A tryptophan sits in a loop at this binding site, with helices to one side and strands to the other. It belongs to the target, a PAS domain-containing protein from Pinirhizobacter, and its partner here is a helical minibinder of 85 residues. Every structure and binding outcome below comes from computer prediction, not measurement.

The target sequence: MEGGLKALHFVDLNTLLDQPWVFDEDARQRLNAWDEGVIIANATGELVYANPPAMAMHGTIRLGAVPDDYSLLHGLFTVEGRPFPSPDLPLVRAVRHGETVLESRWRIRRPDGSVLAATGSAYPLHDEDGNRVGGILLCVPMDSAGQEKPATS

The starting binder: SELAREARRMLRRGLLARVYREVQAEMAELARQGRFDEAARVVEEVIEEARADPEISPREFLHTVIALRSLLGAFRGWLRRRRRR

Computed backbone of the complex, before any changes:
């Protein structure tokens, strides 16, 4: 495969993440083409974007959801099977506390009753002056043995 | 630099979490010494080493850029608040 999609994604996504946070149609098109799940929250933790792989992983993602509602609205559980406490969610930690959370693991109970294991990392997003303006979560499904699955669509 | 070369080897092995922590520690040490421009440059050097290495996957490279630029953004915010005193 020509590295065109690969190279284009790198260049375009780097540009998006280095700029003041502006979610325009061009940014949306590029993120829609990325093959990992991407979920973005604004400075108050309101979900403002989820790409097709993230939607496929969760079955539903409620844009506008606030941090206290993430787990209930999206069926998020710890790997042990308990409802995932909102303060511990990777994207909440990134947005609310400026924490980088690497290689977190969770389970998703989708609306059809199926359960998916997921892994991902969350990062605070900053403007040019270093003010925190939101957070981004990158996530992929994993199998029951803890291995990452290829992205599906 | 030596850190950037070591980071590149770790990224080939998928060890971004270690790279992140080591870059963060180096930036903190340089900042303690008042070497703020050098601290910011650590991030750029690691990213450029990773960009040049064809054995680092596009996915690993993207995660590296996102992680380290987030770290740099936090550093810039800290530095800006320090200057307001």
């Amino acid at each position: 495969m020509e590295g065109g999609l690969k190279a284009l994604h790198f260049v375009d996504l780097n540009t998006l993440l280095d700029q003041p946070w502006v979610f325009d149609e061009d940014a949306r098109q590029r993120l829609n083409a990325w093959d990992e799940g991407v979920i973005i929250a604004n400075a108050t933790g309101e979900l403002v974007y989820a790409n097709p792989p993230a939607m496929a992983m969760h079955g539903t993602i409620r844009l506008g959801a606030v941090p206290d509602d993430y787990s209930l609205l999206h069926g998020l559980f710890t790997v042990e099977g308990r409802p995932f406490p909102s303060p511990d969610l990777p994207l909440v930690r990134a947005v609310r506390h400026g924490e980088t959370v690497l290689e977190s693991r969770w389970r998703i109970r989708r609306p059809d009753g199926s359960v998916l294991a997921a892994t991902g990392s969350a990062y605070p997003l900053h403007d040019e002056d270093g003010n925190r303006v939101g957070g981004i979560l990158l996530c992929v499904p994993m199998d029951s043995a803890g291995q990452e699955k290829p992205a599906t669509s | 630099s030596e850190l950037a070369r070591e980071a590149r080897r770790m990224l080939r092995r998928g060890l971004l979490a270690r790279v992140y922590r080591e870059v963060q520690a180096e930036m903190a040490e340089l900042a303690r010494q008042g070497r703020f421009d050098e601290a910011a440059r650590v991030v750029e050097e690691v990213i450029e080493e990773a960009r040049a290495d064809p054995e680092i996957s596009p996915r690993e490279f993207l995660h590296t850029v996102i992680a380290l630029r987030s770290l740099l953004g936090a550093f810039r915010g800290w530095l800006r608040r320090r200057r307001r005193r």

The binder meets the target mainly through its fourth helix, which lies across that tryptophan, W34, and nearby hydrophobic residues such as L13, Y123 and L138. Each design is built on, and compared with, the best design so far.

Q: Binder R59, in the fourth helix, forms a salt bridge with target E36. Does R59H hurt or help binding?

A: Neither, by prediction, and R59 stays. The pose shifts, with histidine lying against target W34, D35 and E36 and hydrogen bonding to D35. These contacts may make up for the lost salt bridge.

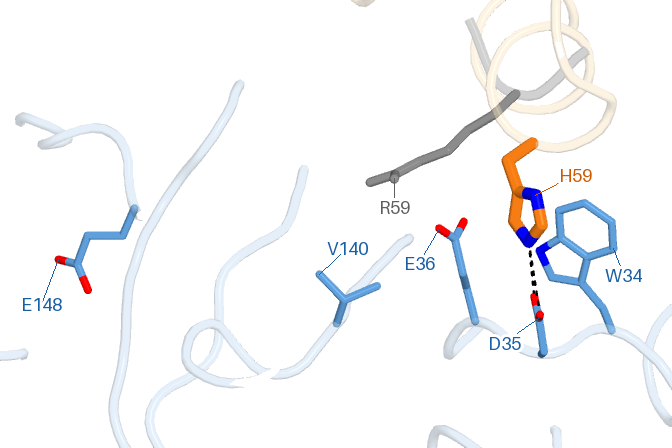
R59H near target W34, D35 and E36, with the old side chain gray, the new one orange and target residues blue. Throughout, dashed lines are the polar contacts of just the one model drawn; the text goes by what most predictions agree on, which may be fewer bonds.

Q: Binder S70, farther along that helix, hydrogen bonds to the backbone of target P124. Would you expect S70N to help the binder engage?

A: No, it should hinder engagement badly, so serine remains. Asparagine keeps the bond and touches target Y123, but binder R59 and H63 lose packing against target E36 and L138, respectively. The larger side chain may nudge the helix out of place.

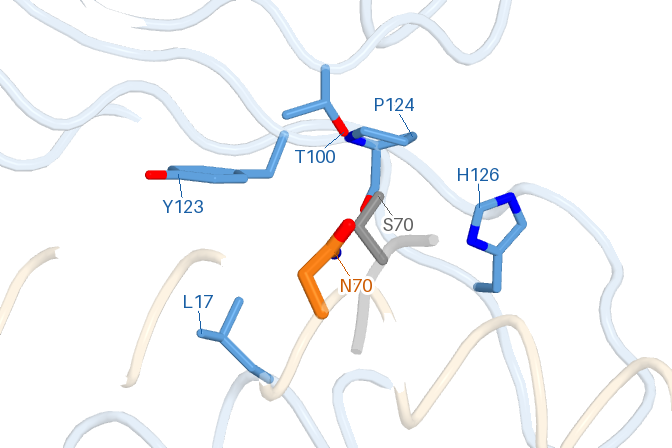
S70N beside target Y123 and P124.

Q: Binder R51, in the third helix, only grazes target N14. Does R51A leave binding unchanged?

A: No, predicted binding goes up, making this the best design so far. Alanine just brushes target K6, so the contacts explain little. Removing a positive charge near that lysine might help.

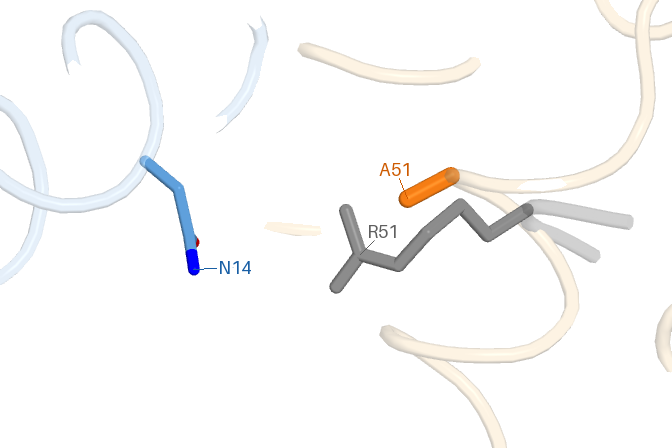
R51A with target N14.

Q: Binder R80, late in the fourth helix, rests against target D129. Could R80K cost the binder some grip?

A: No, the modelled grip stays about as before, and R80 is kept. Lysine forms a salt bridge with D129, but a charge pair on a loop, probably open to water, may be worth little.

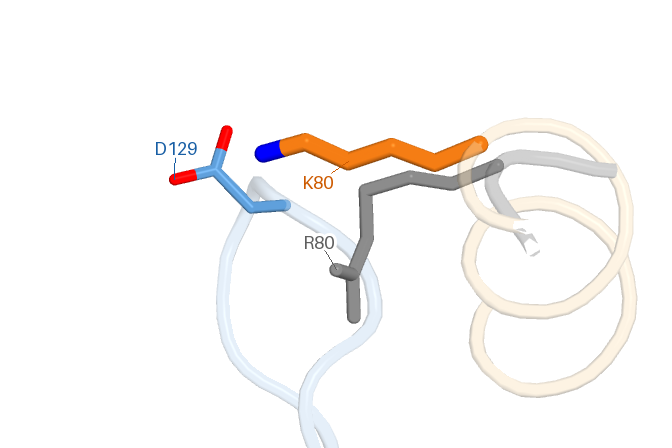
R80K and target D129, with the old binder laid onto the new pose.

Q: Binder P58, near the start of the fourth helix, touches target L5. Does P58L hurt or help?

A: It is predicted to help, and the replacement carries forward. Leucine reaches target E2, L5, K6 and H9, and its backbone hydrogen bonds to E2. Binder L62 also gains contact with target H9, and binder I66 with target L13. A longer hydrophobic side chain probably fills space that proline leaves open.

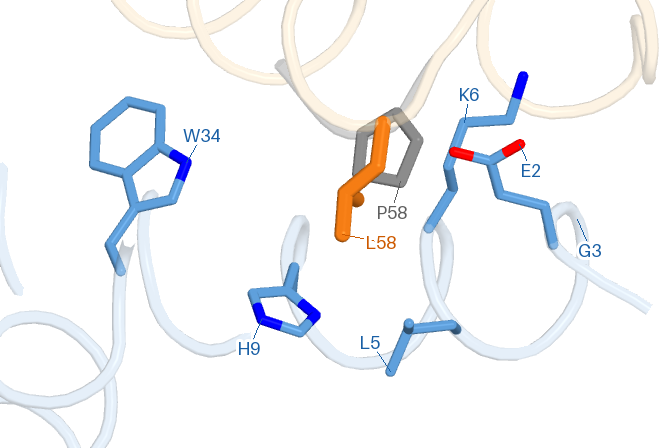
P58L among target E2, L5, K6 and H9.

Q: Binder R59 now pairs with target E36 and E148, while binder S70 touches target Y123 and bonds to the P124 backbone. Would you expect R59K with S70Q to help?

A: No, the pair should greatly hinder engagement, and neither is adopted. Lysine preserves the salt bridges, while glutamine lies against Y123 and P124 without the hydrogen bond. Binder L58 also loses packing with target E2. Given S70N, crowding at position 70 is the likelier cause, though this design cannot separate the replacements.

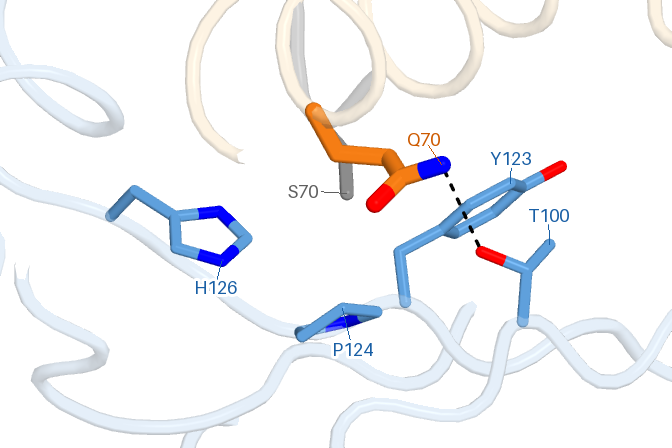
S70Q beside target Y123 and P124.

Q: Binder A50, in the third helix, hydrogen bonds through its backbone to target K6, and binder R80 currently forms a salt bridge with target D129. Does A50E with R80Y leave binding unchanged?

A: No, computed binding goes down, so both are dropped. Glutamate finds no lasting contact, and tyrosine only skims D129. Binder L58 loses target E2, and binder R59 loses its bridge to target E148. Giving up the K6 bond could matter, but either replacement may contribute.

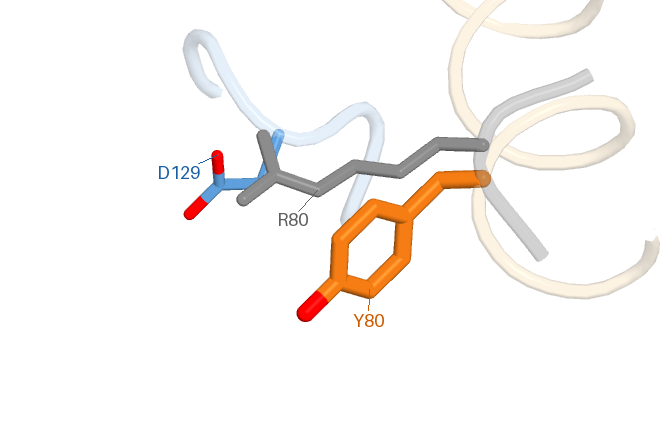
R80Y near target D129.

Q: Could R80V alone, at the binder arginine that pairs with target D129, loosen the grip?

A: No, the predicted grip is much the same, and arginine stays. Valine hardly reaches D129, and binder L58 loses packing with target E2. The salt bridge looks dispensable, which casts some suspicion on A50E in the previous design.

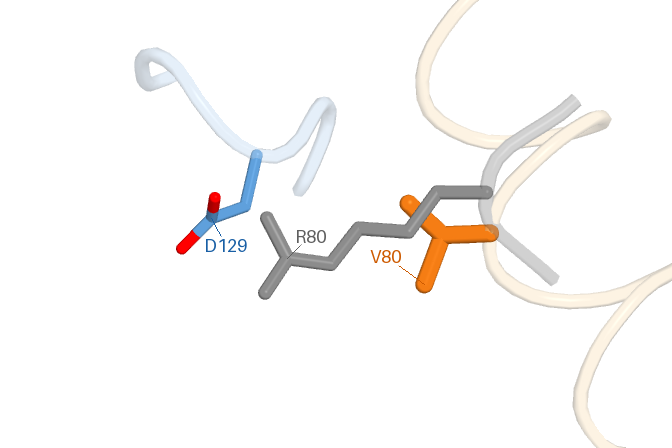
R80V near target D129.

Q: Back at binder R59, with its salt bridges to target E36 and E148, does R59V hurt or help?

A: It hurts in the prediction and is set aside. Valine touches target E36 and A151 but cannot pair with a charge, and binder L58 loses packing with target E2. Since histidine was tolerated, this acidic patch seems to prefer a polar partner, though not necessarily arginine.

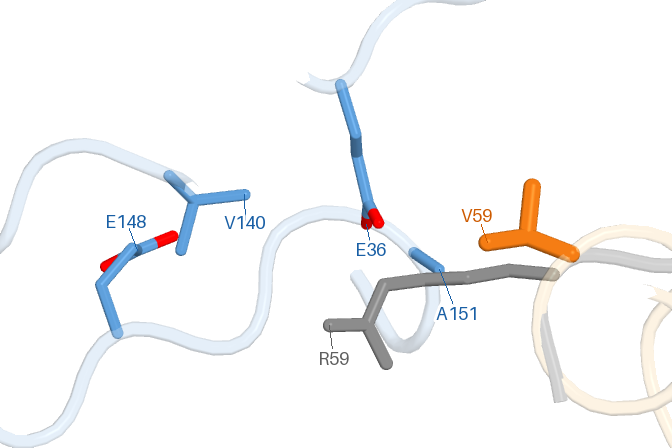
R59V among target E36, E148 and A151.

Q: In the middle of the fourth helix, binder L62 touches target H9, L13 and W34, and binder I66 touches target L13, L17, W34, Y123, I136 and L138. Would you expect L62F with I66L to help?

A: Yes, it should help, and this becomes the best design so far. Phenylalanine lies against L13, W34 and L138, and leucine against L17, Y123, I136 and L138. Binder L58 gains target W34, binder R59 pairs with target D35, and binder H63 hydrogen bonds to Y123. Meanwhile, binder Y20 loses its bond to target T100 and its contact with L102, and binder L58 loses its bond to target E2. The pair probably fits the hydrophobic surface more snugly, though neither replacement can take the credit alone.

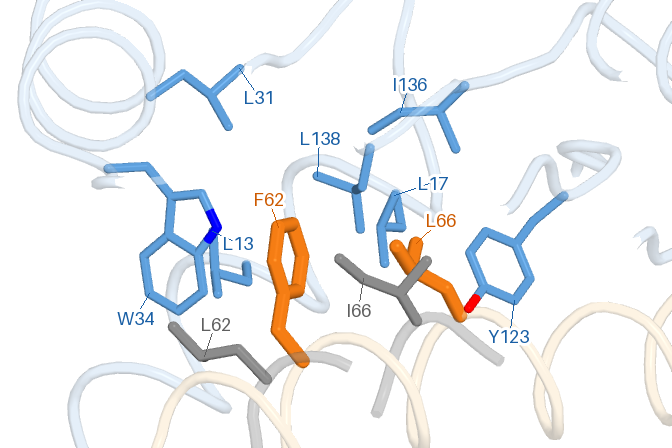
L62F and I66L against target L13, L17, W34, Y123, I136 and L138.

Q: Neighboring binder H63 hydrogen bonds to target E36 and Y123 and rests against L138. Does H63F leave binding unchanged?

A: No, predicted binding falls sharply, so histidine stays. The complex cannot be modelled with confidence, leaving no new contacts to read. Phenylalanine lacks histidine's ring nitrogens, and a plausible explanation is that it leaves E36 and Y123 without their hydrogen bonding partner.

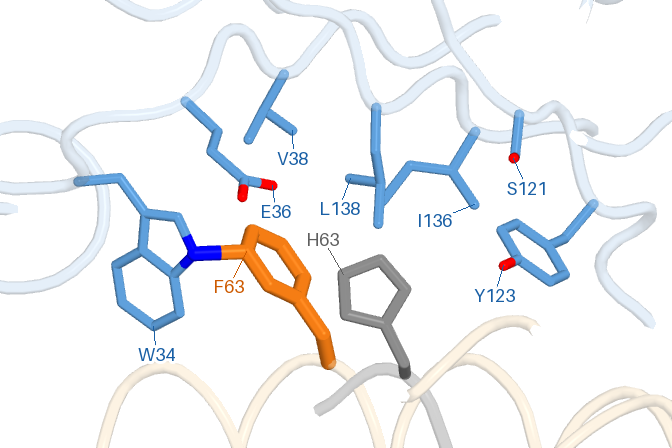
H63F with target E36, Y123 and L138.

Q: Binder A51 lightly brushes target K6 and A7. Could A51E weaken the grip?

A: No, the expected grip holds about steady, and alanine is retained. Glutamate only grazes K6, while binder I47 loses contact with target F10. With both tolerated, the earlier gain may owe more to removing arginine than to alanine's small size.

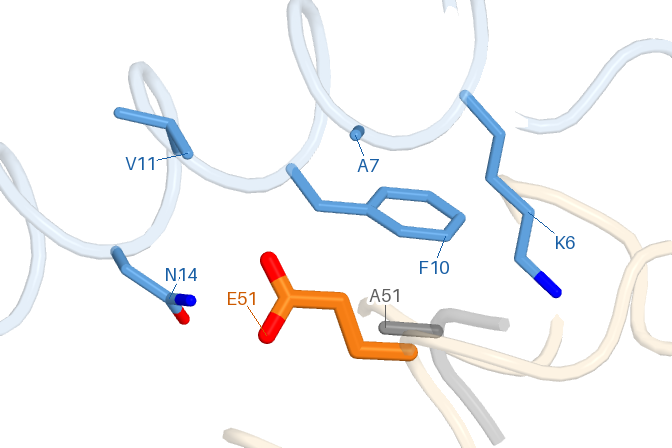
A51E near target K6, A7 and F10.

Q: Binder L58 now lies against target H9 and W34. Does L58I hurt or help?

A: Neither, as computed, so L58 remains. Isoleucine keeps W34 but not H9, and binder R69 loses its salt bridge to target D18. Either hydrophobic shape appears able to cover the tryptophan.

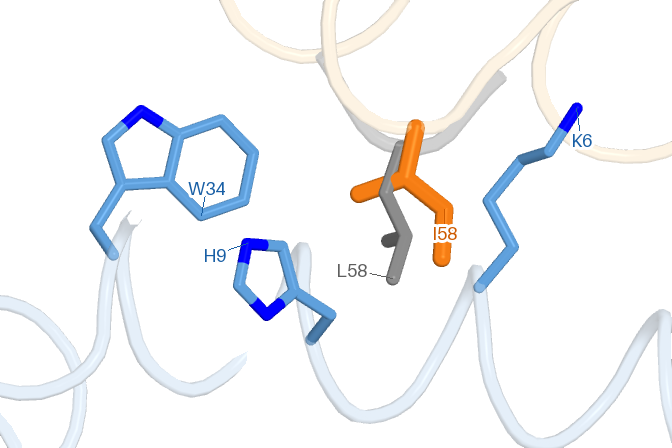
L58I beside target H9 and W34.

Q: Binder R69, in the fourth helix, hydrogen bonds to target N14 and pairs with D18. Would you expect R69E to help?

A: No, predicted engagement seems unaffected, and R69 is kept. Glutamate loses those interactions and only skims target H126. Contacts of binder I47 with target F10 and binder L58 with target H9 also go. Tolerating a charge reversal suggests that the D18 bridge contributes little.

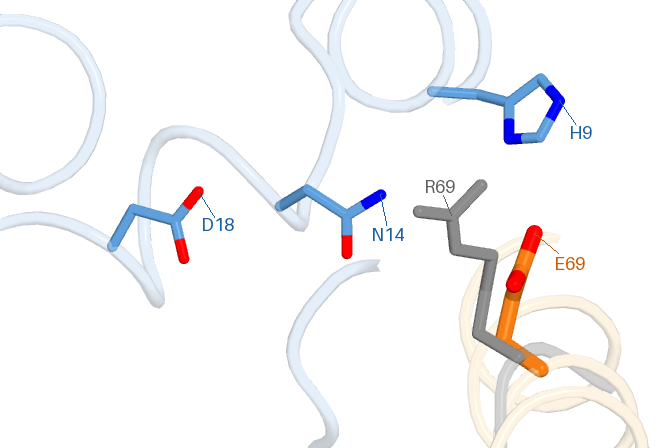
R69E with target N14 and D18.

Q: Binder S70 now hydrogen bonds to target T100 and touches P124. Does S70N leave binding unchanged in this setting?

A: No, modelled binding goes down, though less steeply than before, and serine stays. Asparagine keeps the same contacts, while binder R69 loses its bridge to target D18. That bridge also vanished with L58I and R69E at no clear cost, so the contacts do not explain the drop. Limited room remains a reasonable guess.

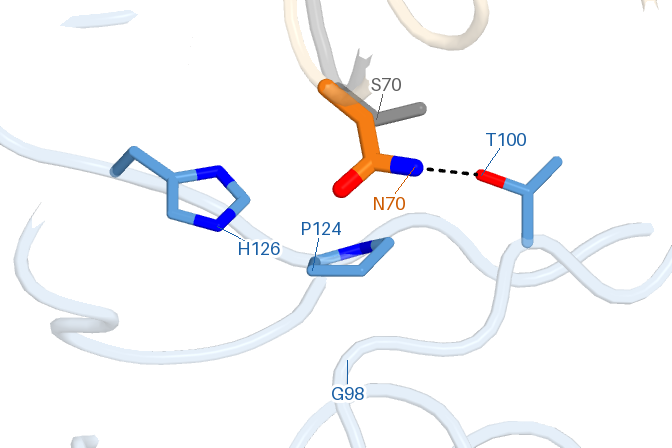
S70N beside target T100 and P124.

Q: Binder L16, in the second helix, grazes target L102 and Y123, while binder F62 sits against target L13, W34 and L138. Could L16S with F62Y cost some grip?

A: Yes, the predicted grip loosens greatly, and neither replacement is kept. Serine has no stable target contact. Tyrosine keeps L13 and W34 but leaves L138, hydrogen bonding to target H9 and the backbone of H9 and F10. Binder H63 loses packing with Y123, although binder Y20 regains L102. The hydroxyl may pull the ring from its hydrophobic seat, or losing L16 may unsettle the binder's fold.

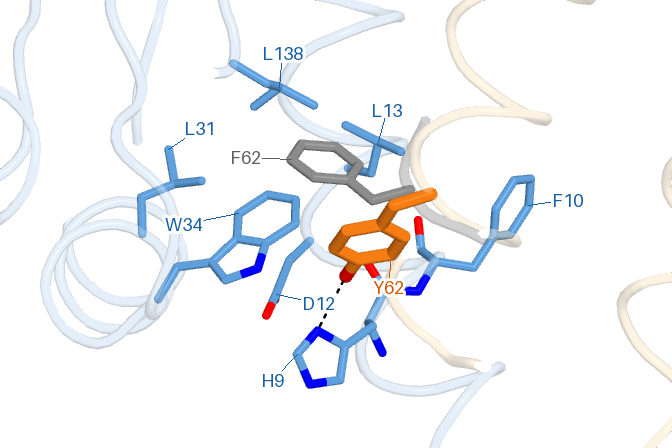
F62Y among target H9, F10, L13, W34 and L138.

The best design overall carries R51A, P58L, L62F and I66L. It is predicted to bind far better than the start, with a confidently modelled interface.

Its sequence: SELAREARRMLRRGLLARVYREVQAEMAELARQGRFDEAARVVEEVIEEAAADPEISLREFFHTVLALRSLLGAFRGWLRRRRRR

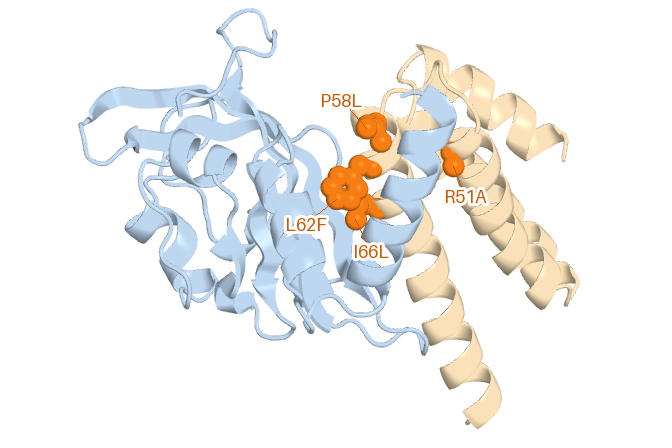
The whole final complex, with the target pale blue, the binder pale orange and side chains that differ from the start as orange spheres.

For this target, the predictions favor a helix with a hydrophobic face: leucine or isoleucine at binder position 58 against target W34, and phenylalanine at 62 with leucine at 66 across target L13, L17, W34, Y123, I136 and L138. Binder F61 and I47 cover target F10, while the backbone at binder positions 50, 53 and 56 holds target K6.

Around that face, they favor histidine at binder 63 for bonding to target E36 and Y123, a small serine at binder 70 beside target T100 and P124, and a polar residue such as arginine at binder 59 by the acidic loop. Binder positions 69 and 80 appear forgiving despite the salt bridges they can form.

The predictions argue against arginine at 51, proline at 58, valine at 59, phenylalanine at 63 and larger side chains at 70. A50E with R80Y and L16S with F62Y are also best avoided, although the evidence there applies to each pair as a whole.